Reading the interface of a minibinder against a Kostyavirus protein

A tryptophan stands out at this binding site, its broad aromatic ring sharing a helix with a glutamate and a leucine. It belongs to the target, a dATP/dGTP diphosphohydrolase N-terminal domain-containing protein from Kostyavirus.

Target sequence: MGKTKRYKKIDKVLNDHFRKAEKTPKGKWWWGANYVLAEAIAAACYHVRVDGVHLFTDEEEAELVKLELLMLAYESDELLTNCTAQESSWLWAEAMYLLGRWLDRLWS

The binder is a minibinder of 63 residues in three helices.

Starting sequence: MSEKEKIFLYAVKEYREAMAIVDKDPNDVRARATAKLGIIIAKGATGLSFEEAEAKLNRVIAQ

Computed backbone of the complex, before any changes:
């Protein structure tokens, strides 16, 4: 049974990005790297919550869900489409705060 | 409870708290941003448009 079906393609996404970058002329292969990184962070948040060995409090789970969903909103056009620049900047600041709280826990 | 239902309930909680602030101070950018995040999350959980998800959230918190 697939526990991690939501993000099972993350290795493929990264490999496709690097393969595309390898073939991209004039050193523009880093285009979209921010979106690849955002999706990787979202996947890590999801996997730690769903497949990880840790028990989290309800508050900790809410923080992981919020960070995951902020990264997905960033990766998609949702922030650009539905938010003013001020609102997007605040949501990005919140995402960076949560990332700082969670970064060294996303691999354990 | 399904993952989509859990995510929707999270959106409701965030939206309710944010809108309590926004209703009293529409210029609170943090609260407005949080309310919009709730709508975006509810949109993803329900498949509704942004406007339909906002309307649904408004109906839920009015109870």
């Amino acid at each position: 049974m697939g526990k991690t079906k939501r993000y099972k393609k993350i290795d493929k996404v990264l490999n496709d990005h690097f393969r595309k970058a390898e073939k991209t002329p004039k050193g523009k292969w880093w285009w979209g790297a921010n979106y690849v990184l955002a999706e990787a962070i979202a996947a890590a948040c999801y996997h730690v919550r769903v497949d990880g060995v840790h028990l989290f409090t309800d508050e900790e789970e809410a923080e992981l869900v919020k960070l995951e969903l902020l990264m997905l909103a960033y990766e998609s056009d949702e922030l650009l489409t539905n938010c003013t620049a001020q609102e997007s900047s605040w949501l990005w600041a919140e995402a960076m705060y949560l990332l700082g709280r969670w970064l060294d826990r996303l691999w354990s | 409870m399904s993952e989509k239902e859990k995510i929707f309930l999270y959106a409701v909680k965030e939206y309710r708290e944010a809108m309590a602030i926004v209703d009293k101070d529409p210029n609170d950018v943090r609260a407005r941003a949080t309310a919009k995040l709730g709508i975006i999350i509810a949109k993803g959980a329900t498949g509704l448009s942004f406007e339909e998800a906002e309307a649904k959230l408004n109906r839920v918190i009015a109870q």

All structures and binding effects described here are computed, and none is an experimental measurement. Each candidate is made from the template, the best design so far, and compared with it. The starting design is the first template.

What happens on mutating Ala33 to Gln, in the binder's second helix?

Result: The predicted effect is strongly negative. Ala33 nestles against the target's Glu87, Trp90 and Leu91, whereas the glutamine variant yields no reliable bound arrangement. A long polar side chain probably does not fit where the methyl group sat.

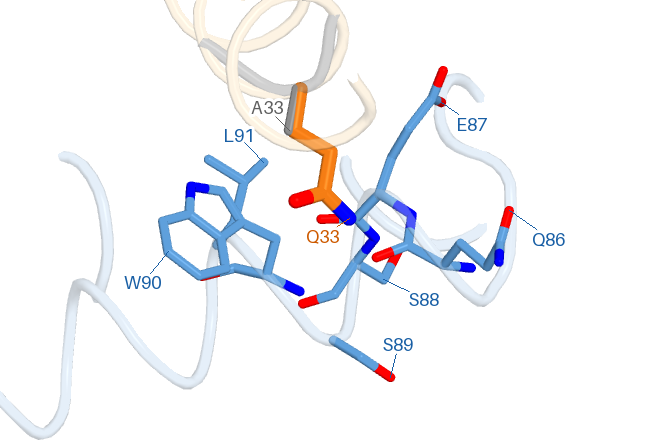
Ala33 to Gln laid onto the template's pose, with the old side chain gray, the new one orange and target residues Gln86 through Leu91 blue. Dashes in these pictures mark polar contacts in a single prediction; the description keeps to bonds found in a majority of the models.

How does Ala33 to Val fare?

Result: This mutation is predicted to be neutral, so the template stays. Valine touches the same target residues as alanine, suggesting room for a compact nonpolar group. Elsewhere the second helix gains some packing while the first loses salt bridges.

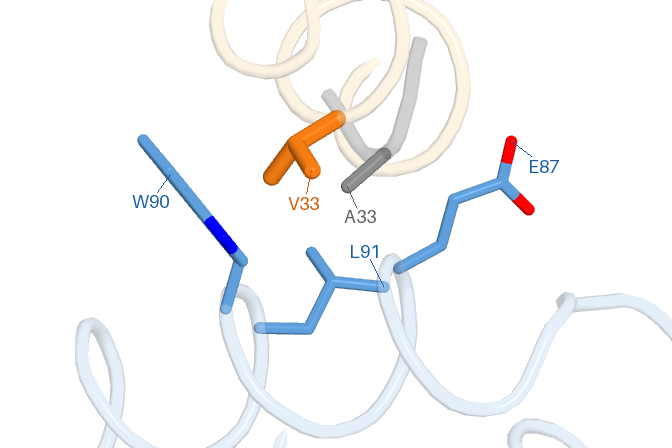
Ala33 to Val, with the target's Glu87, Trp90 and Leu91.

What about Val29 to Thr together with Ala33 to Arg?

Result: The pair is predicted to weaken binding greatly. In the template, Val29 lies a helical turn from Ala33, against the target's Gln86 and Glu87. The candidate cannot be placed on the target with confidence. Arginine's bulk is a reasonable suspect, given the glutamine result, but this candidate does not separate the mutations.

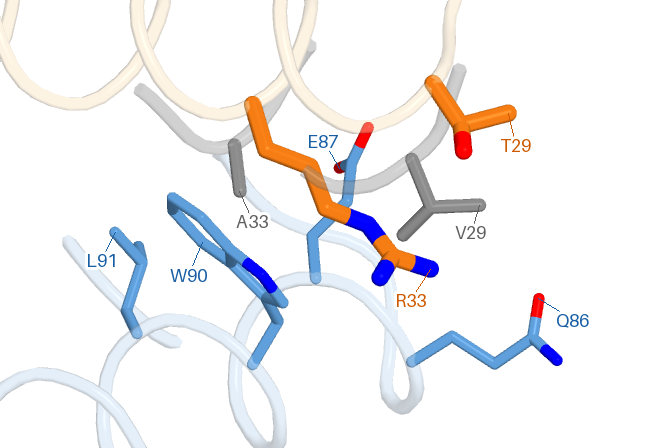
Ala33 to Arg and Val29 to Thr, with the target's Gln86, Glu87, Trp90 and Leu91.

What follows from Lys36 to Thr and Ile41 to Phe, farther along the second helix?

Result: The combination is predicted to be deleterious. Lys36 forms a salt bridge with the target's Glu87 and a hydrogen bond to the backbone of its Asn82. Short, uncharged threonine makes neither, merely resting against target Asn82 and Cys83. Phe41 meets the target's Leu69, as isoleucine did. The lost lysine interactions are a plausible cause, though the larger ring may contribute.

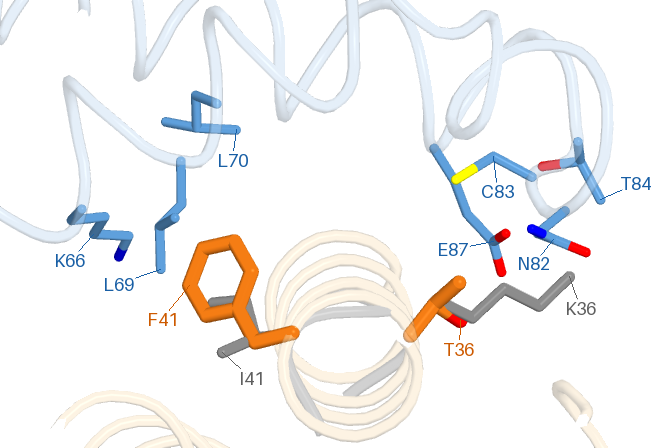
Lys36 to Thr and Ile41 to Phe, with target residues including Leu69, Asn82, Cys83 and Glu87.

What does Lys43 to Ser do, in the same helix?

Result: Predicted binding is essentially unchanged, and the template is kept. Lys43 lies against the target's Glu78 and pairs with its charge, while serine makes no lasting contact. The salt bridge may be worth little because water competes well for charged groups.

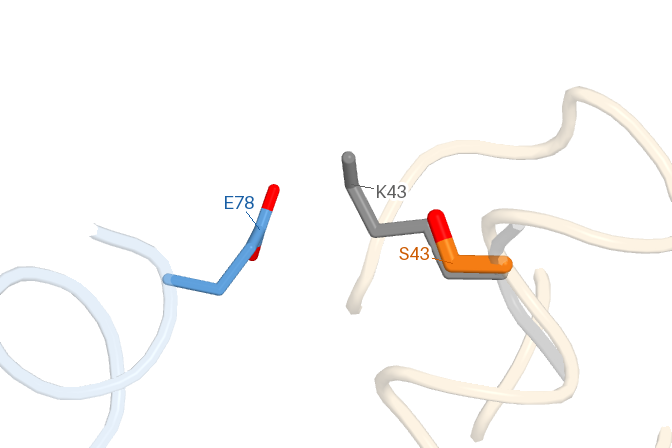
Lys43 to Ser, with the target's Glu78.

How does a candidate with Ala33 to Trp and Phe50 to Leu compare?

Result: It is predicted to be severely deleterious. The template's Phe50, in the third helix, leans on the target's Asn82, but the candidate gives no trustworthy complex to compare. Tryptophan probably crowds the space alanine occupied, although a cost from replacing Phe50 cannot be excluded.

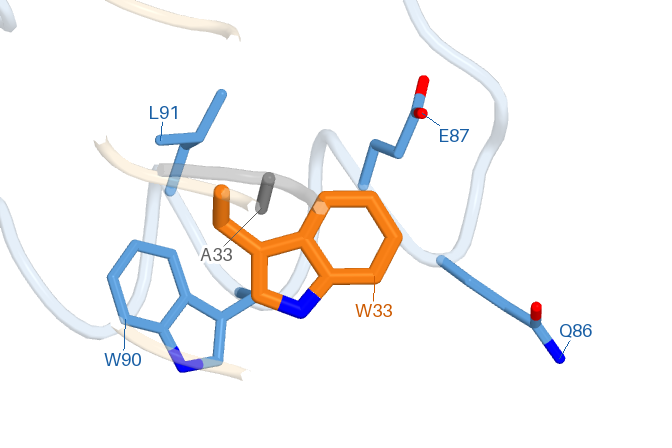
Ala33 to Trp, with the target's Gln86, Glu87, Trp90 and Leu91.

And Lys43 to Gln?

Result: The predicted effect is negligible, leaving the starting design as the template. Glutamine only grazes the target's Glu78 and cannot form lysine's salt bridge. As with serine, a positive charge here appears dispensable.

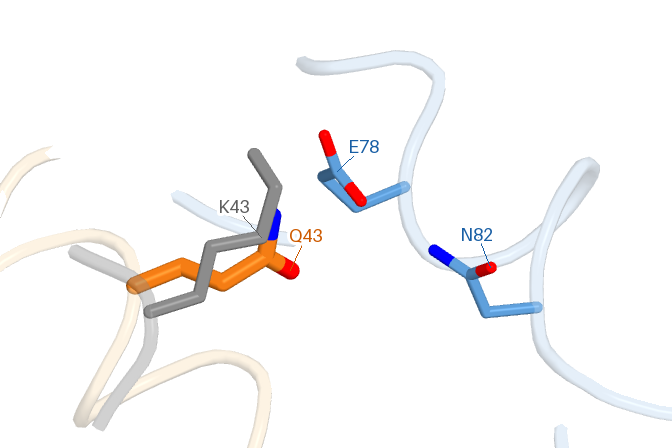
Lys43 to Gln, with the target's Glu78 and Asn82.

What comes of Glu51 to Gln, in the third helix?

Result: The mutation is predicted to strengthen binding greatly, and this candidate becomes the template. Glu51 has no persistent partner on the target, whereas Gln51 hydrogen-bonds to its Asn82. Packing also shifts elsewhere: the target's Trp90, for instance, now meets binder Val29 instead of Ala33. Swapping a carboxylate for an amide both removes a negative charge and supplies a hydrogen-bond donor, so the new bond need not be the reason for the gain.

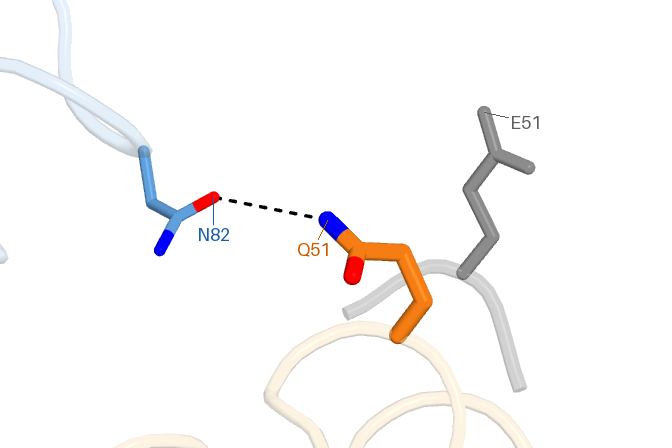
Glu51 to Gln, with the target's Asn82.

With Gln51 in place, what is the effect of Ala33 to Leu plus Leu37 to Ile?

Result: The predicted effect is negative and large. Ala33 touches the target's Glu87 and Leu91, while Leu33 touches its Trp90 and Leu91. Binder position 37 keeps target Lys66 but trades Leu70 for Leu91 and Glu94. Nearby, the binder's Val29, Arg30 and Arg32 all lose some packing, as though the new shapes nudge the helix out of place. Either mutation could be responsible.

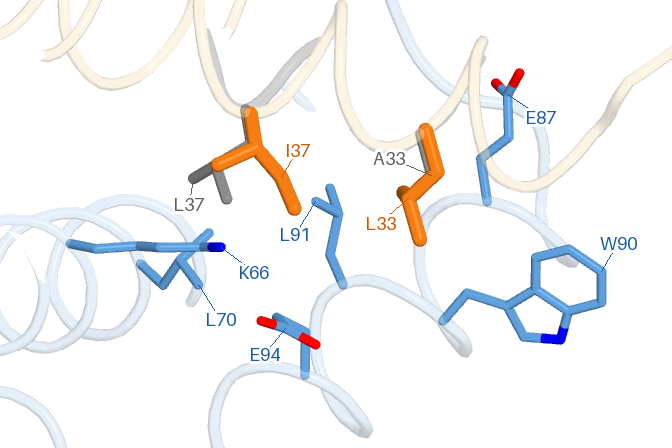
Ala33 to Leu and Leu37 to Ile, with the target's Lys66, Leu70, Glu87, Trp90, Leu91 and Glu94.

In the first helix, what does Tyr10 to Glu do?

Result: It is predicted to be neutral and is not carried forward. Tyrosine rests on the target's Ala62 in the current template, and so does glutamate. The aromatic ring seems to add little here.

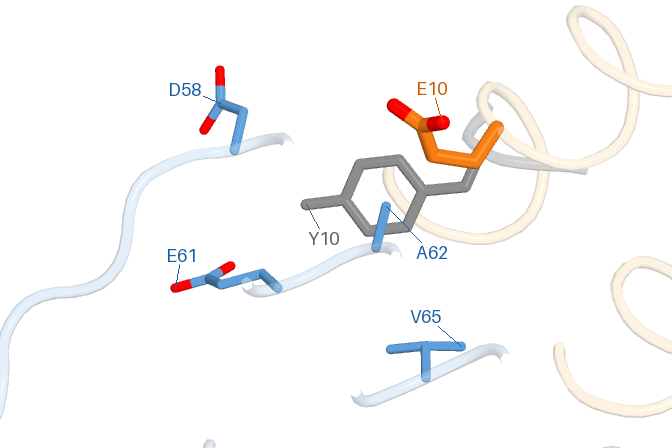
Tyr10 to Glu, with the target's Asp58, Glu61, Ala62 and Val65.

What if Ile7 to Tyr is combined with Phe50 to Asn?

Result: Together they are predicted to weaken binding. Ile7, in the first helix, touches the target's Val65. Tyrosine keeps that contact, reaches target Leu69, and hydrogen-bonds to target Arg6 and Glu68. Asn50 replaces ring packing on the target's Asn82 with a hydrogen bond. Meanwhile the binder's Arg32, Leu37 and Ile40 lose packing contacts. New polar bonds must repay the cost of shedding water, and these may not also make up for a looser second helix.

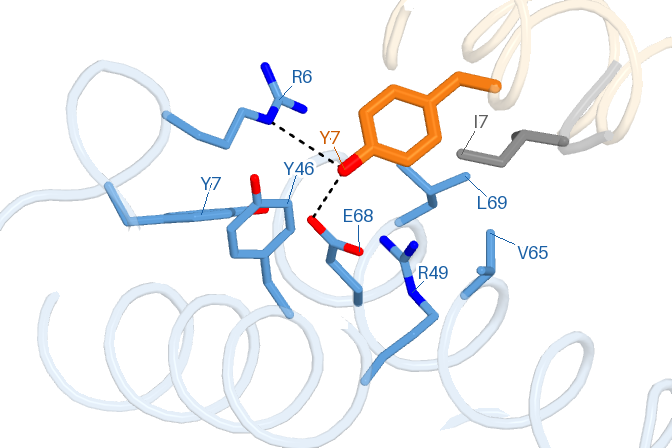
Binder Ile7 to Tyr, with target residues including Arg6, Val65, Glu68 and Leu69.

How does Gln51 to Thr turn out?

Result: Predicted binding stays about the same, and the template retains glutamine. Threonine loses the hydrogen bond to the target's Asn82 and finds no stable replacement. This suggests that the earlier gain owes more to removing glutamate than to forming that bond, perhaps because a negative charge is unwelcome near an acidic stretch of the target.

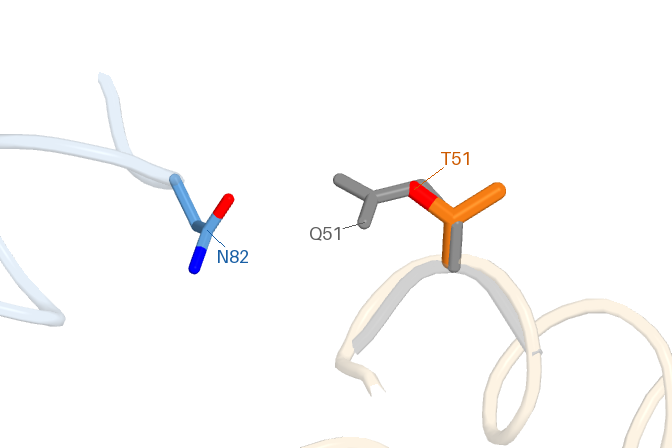
Gln51 to Thr, with the target's Asn82.

What do Ile7 to Leu and Lys43 to Met do together?

Result: Their predicted effect is negative. Leu7 still touches the target's Val65, and Met43 its Glu78, so the local contacts do not explain the outcome. Salt bridges do disappear between binder Lys6 and target Glu61, and between binder Glu14 and target Lys66. The first helix may have shifted, but neither mutation is tested alone.

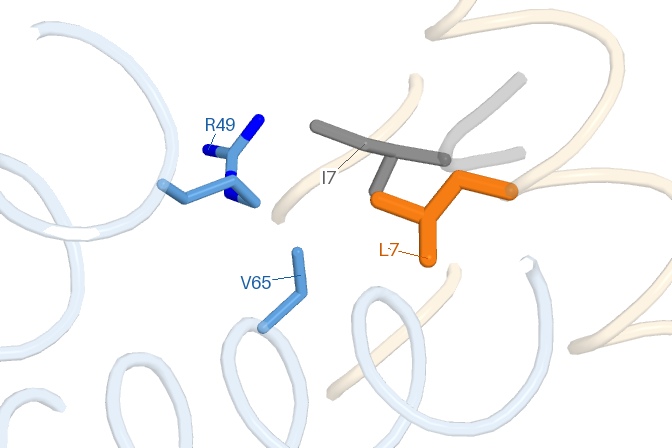
Ile7 to Leu, with the target's Arg49 and Val65.

What happens with Val29 to Asn?

Result: The mutation is predicted to be deleterious. Valine fits against the target's Gln86, Glu87 and Trp90. Asparagine stays in touch only with Gln86, to which it hydrogen-bonds. That bond apparently does not compensate for leaving the tryptophan and glutamate.

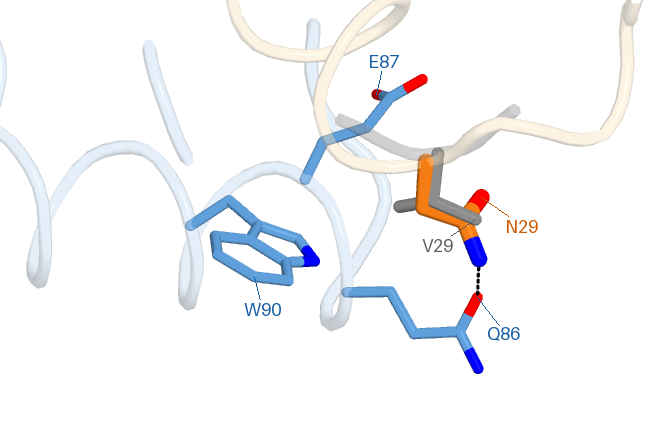
Val29 to Asn, with the target's Gln86, Glu87 and Trp90.

And what of Ala11 to Gly with Val29 to Thr?

Result: This pair is predicted to be beneficial, and both mutations join Gln51 in the template. Threonine is branched like valine but carries a hydroxyl. It stays against the target's Gln86, gives up Glu87 and hydrogen-bonds to Trp90, which also regains contact with binder Ala33. Position 11, in the binder's first helix, has no sustained target contact before or after. Thr29 offers the more visible explanation, but glycine could act indirectly.

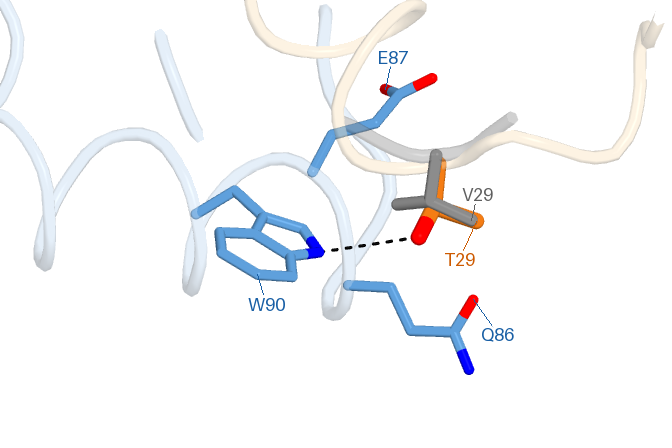
Val29 to Thr, with the target's Gln86, Glu87 and Trp90.

How do Arg30 to Leu and Ala33 to Ser fare?

Result: They are predicted to weaken binding, so the template stands. Leu30 lies on the target's Trp90 as arginine did. Ser33 also touches Trp90 but loses alanine's contacts with target Glu87 and Leu91. A hydroxyl may suit this partly nonpolar spot poorly, though losing the arginine could matter too.

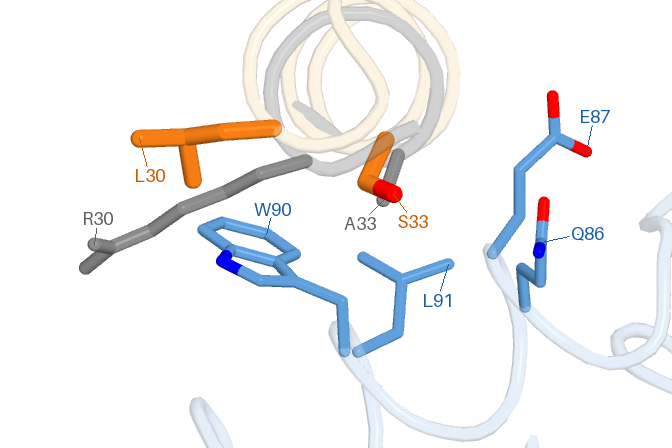
Arg30 to Leu and Ala33 to Ser, with the target's Gln86, Glu87, Trp90 and Leu91.

The best design of the series carries Ala11 to Gly, Val29 to Thr and Glu51 to Gln. It is predicted to bind far better than the starting design, with a confidently modelled interface.

Final sequence: MSEKEKIFLYGVKEYREAMAIVDKDPNDTRARATAKLGIIIAKGATGLSFQEAEAKLNRVIAQ

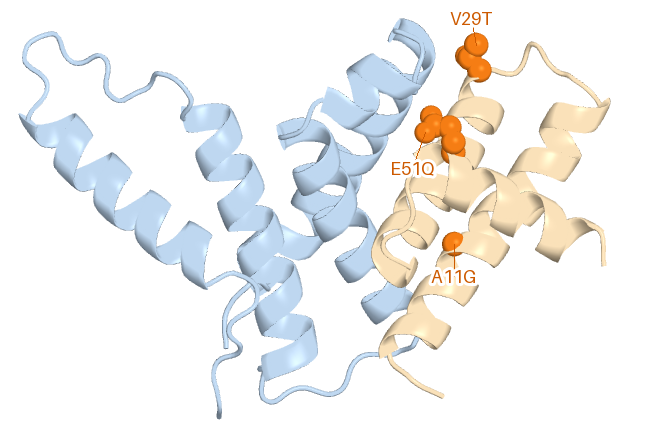
The whole final complex, with the target pale blue, the binder pale orange and the side chains that differ from the start as orange spheres.

Against this target, the predictions favor an interface carried by the binder's second helix. Position 33 suits a small nonpolar side chain, alanine or valine, against the target's Glu87, Trp90 and Leu91. Position 29 suits a compact branched residue that stays in touch with Trp90, with threonine ranking best in the company of Gly11. Binder Lys36 is worth keeping for its bonds to target Glu87 and Asn82, as are the binder's aliphatic Leu37, Ile40 and Ile41, which cover target Lys66, Leu69 and Leu70.

On the other helices, the predictions favor an uncharged residue at binder position 51, where glutamine and threonine do about equally well. They also lean toward keeping Ile7 against target Val65 and Phe50 against target Asn82, although that evidence, like that for Lys36, Leu37 and Ile41, comes from paired mutations. Binder positions 10 and 43 tolerate the single substitutions tried. The choices to avoid are long or bulky side chains at 33, asparagine at 29, glutamate at 51, and hydrogen bonds gained at the expense of the second helix's packing.